# Replacements in a minibinder against a bacterial excisionase

The target is a bacterial excisionase, possibly a single domain of it.

Target sequence: MHRYLTTKEVADLLRLKERKVYDLAASGGIPCTRATGKLLFPRDGVDAWLSNNTDAGALGAAGQRPNVFLGSHDPLLDWALLESRCGIATFFDGSSDGLERFCSRQGIAAGIHLIDAATGDWNVPIVNARLGLASCILVEWAWRRRGLIVAKGQAEKFATIGDLKGHRVVPRQPEAGSQILLEHVMAENGLSDTDVQFIPAARSETDAAVAVLEGKADAAFGLEALAAKYRLDFVPICNERYDLLVDRRAWFEPPMQKLLAFCRSSTFTECAADYAGYDVSGFGRVHFNGLSA

Starting minibinder: DDDDEELKEKLMDELFDIKKEFSEIKGVILMYDPEENIFIFYRNDIEVELNVDEDDDDEDIEEELEEFYEKVEELIEESEE

All structures and binding outcomes here are computational predictions, and none has been measured.

## E77L

E77L is evaluated for its effect on binding, and the predicted call is favorable. Position 77, in the binder's second helix, makes no lasting target contact as either residue, and binder N44 loses a backbone hydrogen bond to target R264. The contacts do not explain the gain, although leucine may stabilize the helix. E77L enters the parent sequence.

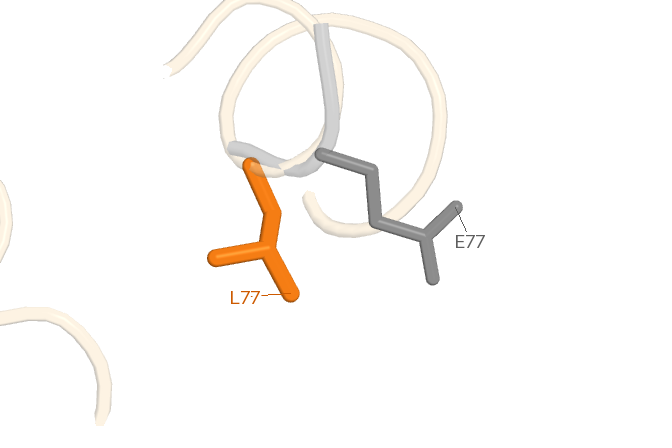
E77L, with the old side chain gray and the new one orange; target residues, blue in the close-ups, are too distant to appear here. Here and below, any dashes link polar atoms that lie close in one sampled model; the discussion ignores those that don't recur across predictions.

## G27V

G27V is predicted to weaken binding greatly. G27 lies in the loop after the binder's first helix and only grazes target S281, and the mutant cannot be placed reliably on the target. Glycine allows backbone angles that branched valine resists, so the replacement may distort this loop. The parent sequence keeps G27.

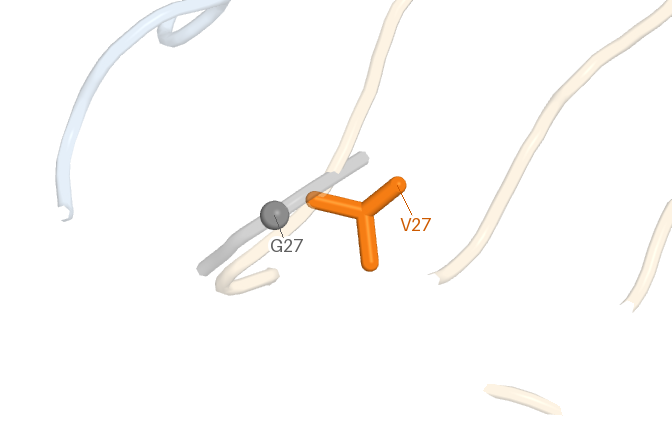
G27V laid onto the parent's pose, with no target residue near enough to draw.

## D13F and S23W

The D13F/S23W mutant is a predicted regression from the parent sequence. In the first helix, D13 forms a salt bridge with target R248 and hydrogen bonds with target N289. F13 rests against target K20, R248, N289, L291 and A293, but of those polar links it retains only the backbone bond to N289. W23 contacts target R285 and V286 without the hydrogen bond that S23 makes to the V286 backbone.

The added bulk probably fails to repay the lost polar interactions, though neither replacement is isolated. Both are dropped.

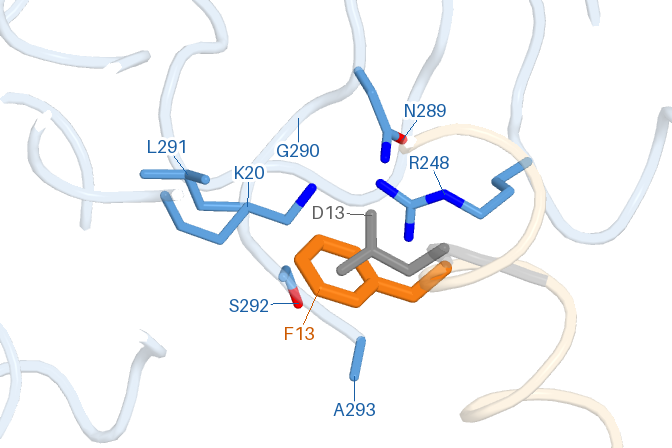
D13F beside target K20, R248, N289, L291 and A293, with the old binder laid onto the new pose.

## I29P and L30E

Modelled binding after I29P and L30E moves sharply downward. In the parent's first strand, I29 lies against target W251, R264 and F283, while L30 contacts target F252 and hydrogen-bonds through its backbone to W251. In the mutant, P29 takes over the contacts of L30, and E30 forms a salt bridge with R264. Binder K19, S23 and E24 lose their polar links to target residues 284–286.

The strand appears to slip by one residue, plausibly because proline disrupts it or glutamate avoids the aromatic surface. Neither replacement is kept.

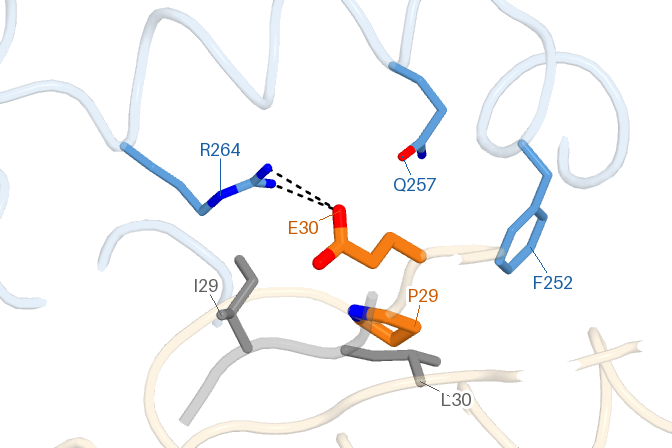
I29P and L30E near target F252, Q257 and R264, with the old binder laid onto the new pose.

## M12I and K26R

For M12I with K26R, the predicted call is unfavorable. In the first helix, I12 keeps the methionine's contacts with target R248 and F252 and adds R249. In the following loop, R26 hydrogen-bonds to target S281 just as lysine does. Binder E9 gains links to target S135 and R248, but binder K8 approaches the like-charged R249.

That repulsion, or the poorer fit of a branched residue in a helix, may contribute, but the cause is unresolved. The parent sequence stands.

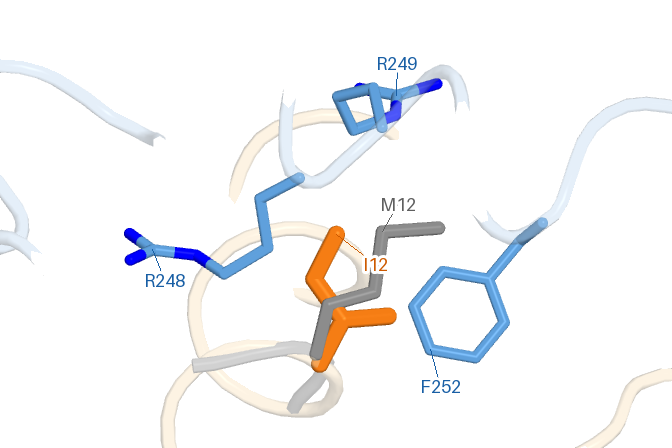
M12I among target R248, R249 and F252, with the old binder laid onto the new pose.

## D13E and V28K

Together, D13E and V28K are expected to weaken binding severely. D13 engages target R248 and N289, whereas V28, in the first strand, only brushes target F283 and G284. The mutant has no dependable bound model. D13E preserves charge, so the more drastic V28K is the likelier cause, perhaps by disturbing the binder's fold, but this pair cannot establish that. Both are discarded.

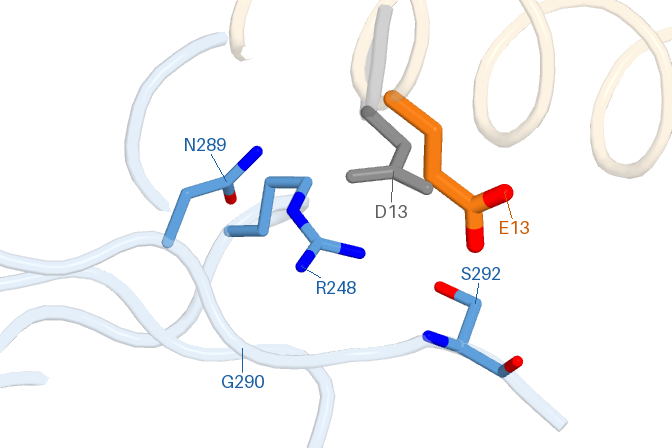
D13E laid onto the parent's pose, near target R248, N289 and S292.

## K19Y and K20Q

The K19Y/K20Q mutant is a predicted improvement on the parent sequence. Both lysines lie in the first helix and contact target V286, and K19 also hydrogen-bonds to the backbone of target G284. Y19 preserves its predecessor's interactions and extends to target I137, V139 and W251. Q20 stays against V286 and adds a hydrogen bond to target N289. Binder N44 regains its bond to target R264, while D13 loses its bonds to N289.

Tyrosine plausibly suits a hydrophobic patch edged by polar backbone, and removing positive charge may help near the target's arginines. Their separate shares are unknown, and both join the parent sequence.

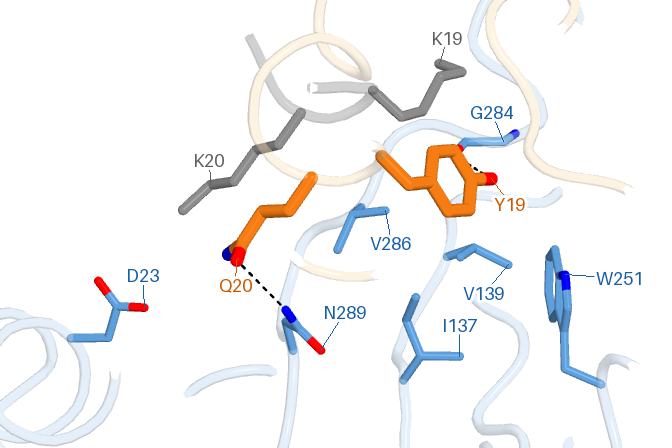
K19Y and K20Q with target I137, V139, W251, G284, V286 and N289.

## F16A

After F16A, computed binding moves downward. F16 projects from the first helix against target I137, R248, W251 and F252, whereas alanine makes only a backbone hydrogen bond to target N289. Binder Y19 also loses target V139, and Q20 loses N289. The ring evidently fills a largely hydrophobic site and may position its neighbors. F16 is retained.

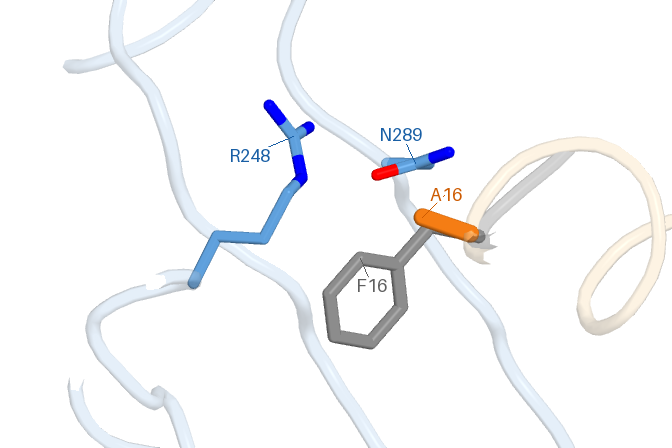
F16A near target R248 and N289, with the old binder laid onto the new pose.

## K8E and K26F

The predicted call for K8E with K26F is neutral. The charge reversal in the first helix removes a salt bridge to target E253, leaving E8 without a persistent partner. F26 lies against target S281 as lysine does, and binder Y19 loses target V139. Unless the effects cancel, neither lysine seems important. The parent sequence is unchanged.

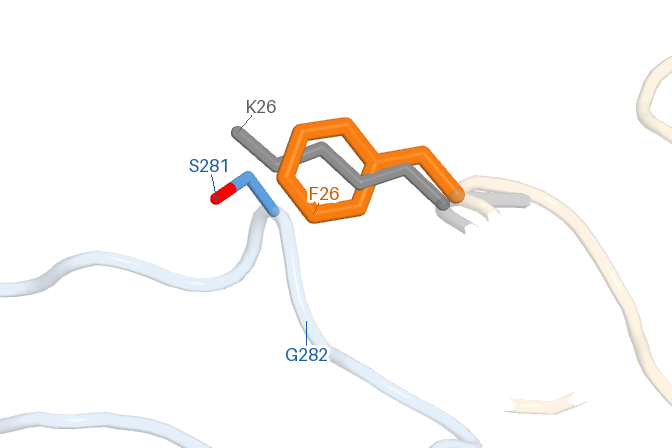
K26F beside target S281 and G282.

## M12Q and N51K

M12Q combined with N51K is predicted to improve binding. In this parent, M12 rests against target R248 and R249, while Q12 hydrogen-bonds to R249 and contacts target F252. Binder E9 gains a backbone hydrogen bond to R249 and D13 gains a salt bridge with it, although Y19 loses target V139. Loop position 51 has no stable target contact before or after.

Glutamine may suit this boundary between charged and aromatic surface, but an indirect effect of N51K cannot be excluded. Both are carried forward.

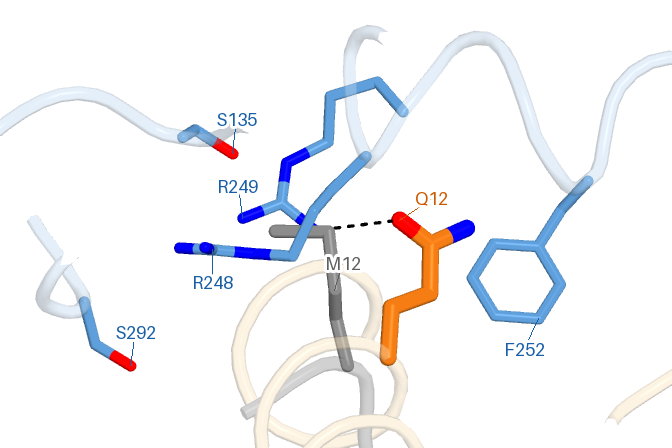
M12Q among target S135, R248, R249, F252 and S292.

## K26R

K26R alone gives essentially no predicted change from the parent sequence. Either basic side chain leans on target S281. This points to M12I as the likelier liability in the earlier M12I/K26R mutant, although the parent has since changed. K26 stays.

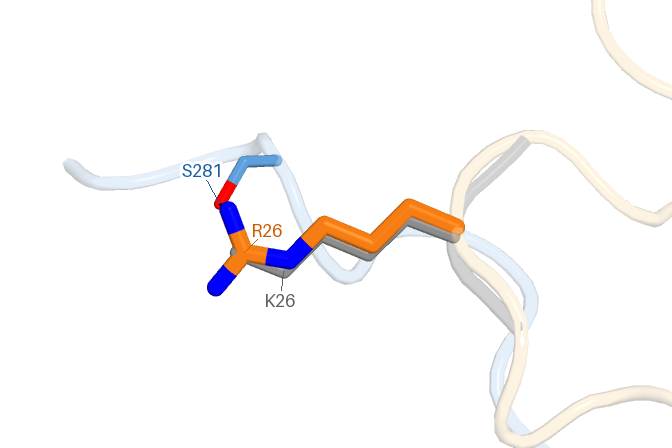
K26R beside target S281.

## E9F and Y42N

With E9F and Y42N, modelled binding moves neither up nor down appreciably. F9, in the first helix, keeps contact with target R249 but lacks the backbone hydrogen bond made by E9. N42, in the second strand, touches target R264 as tyrosine does. Both positions appear tolerant, barring offsetting effects, and neither replacement is adopted.

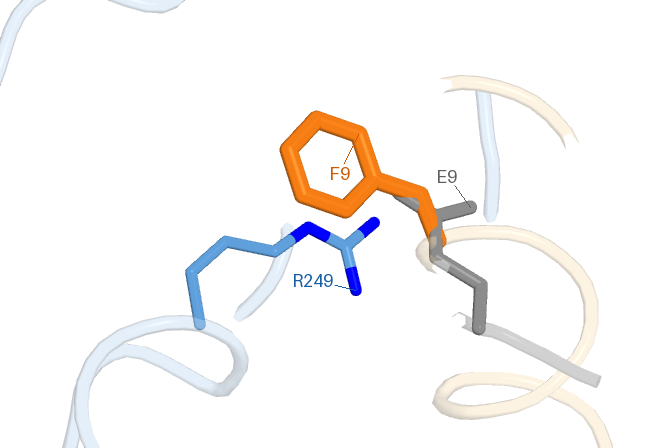
E9F beside target R249.

## D13E

Evaluated alone, D13E receives a neutral prediction. D13 forms salt bridges with target R248 and R249 and a hydrogen bond with target S292. E13 gives up the bridges but contacts R248 and target L291, and hydrogen-bonds to target N289 and S292. Binder E5 and E9 now form salt bridges with R249, replacing the hydrogen bonds from E9 and Q12.

The polar network seems to rearrange at little cost, which supports V28K as the problem in the earlier pair, albeit in a different parent. D13 remains.

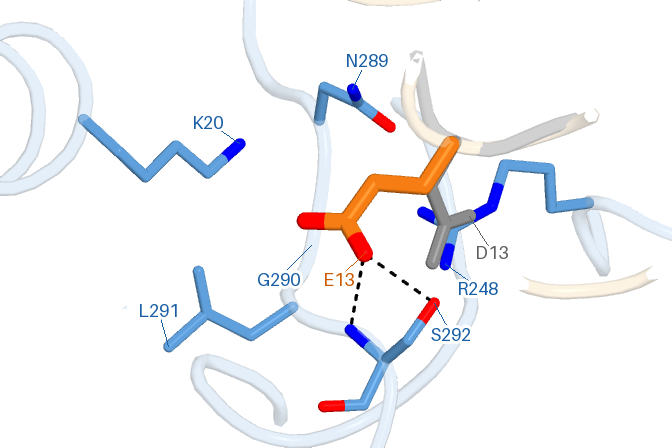
D13E near target R248, N289, L291 and S292, with the old binder laid onto the new pose.

## Y32H

Y32H has no appreciable effect on predicted binding. Histidine preserves this first-strand position's contacts with target F252 and Q257, including the backbone hydrogen bond to Q257, and adds a bond to the F252 backbone. Binder E9 and Q12 lose their hydrogen bonds to target R249, perhaps offsetting that addition. The parent sequence keeps Y32.

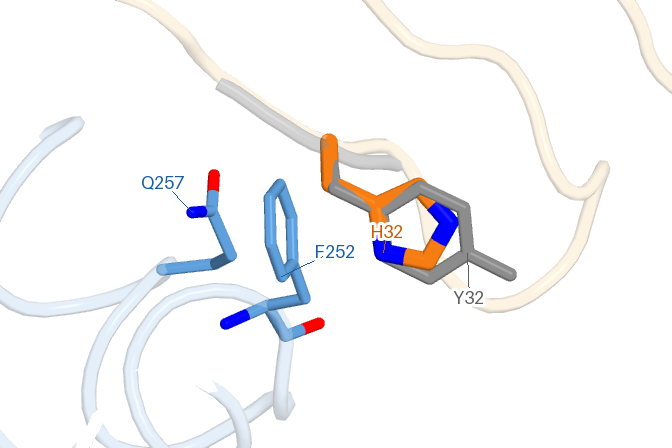
Y32H beside target F252 and Q257, with the old binder laid onto the new pose.

## Final design and target preferences

The best design carries M12Q, K19Y, K20Q, N51K and E77L. Its predicted binding is far better than that of the starting design, and its interface is modelled with confidence.

Final sequence: DDDDEELKEKLQDELFDIYQEFSEIKGVILMYDPEENIFIFYRNDIEVELKVDEDDDDEDIEEELEEFYEKVEELILESEE

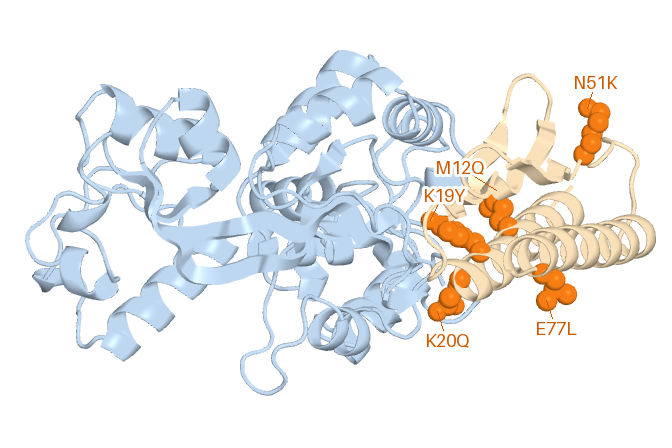
The final complex, with the target pale blue, the binder pale orange and the side chains that differ from the start as orange spheres.

The predictions favor a binder that covers the hydrophobic surface around target I137, W251 and F252 with aromatic side chains, F16 and Y19. Beside them, a strand with hydrophobic residues at 29–31 and a ring at 32 makes backbone hydrogen bonds to target W251 and Q257.

Around this center, the models favor polar partners: Q12 and an acid at 13 near target R248 and R249, D17 and Q20 for target N289, S23 for the target V286 backbone, and E24 for target R285. Several of these assignments rest on modelled contacts or paired replacements alone. Binder positions 8, 9, 26 and 42 appear permissive.

The predictions argue against shrinking F16 or putting valine in place of G27. With less certainty about the individual culprit, they also disfavor proline or charged residues within 28–30, isoleucine at 12, and bulky aromatics at 13 and 23.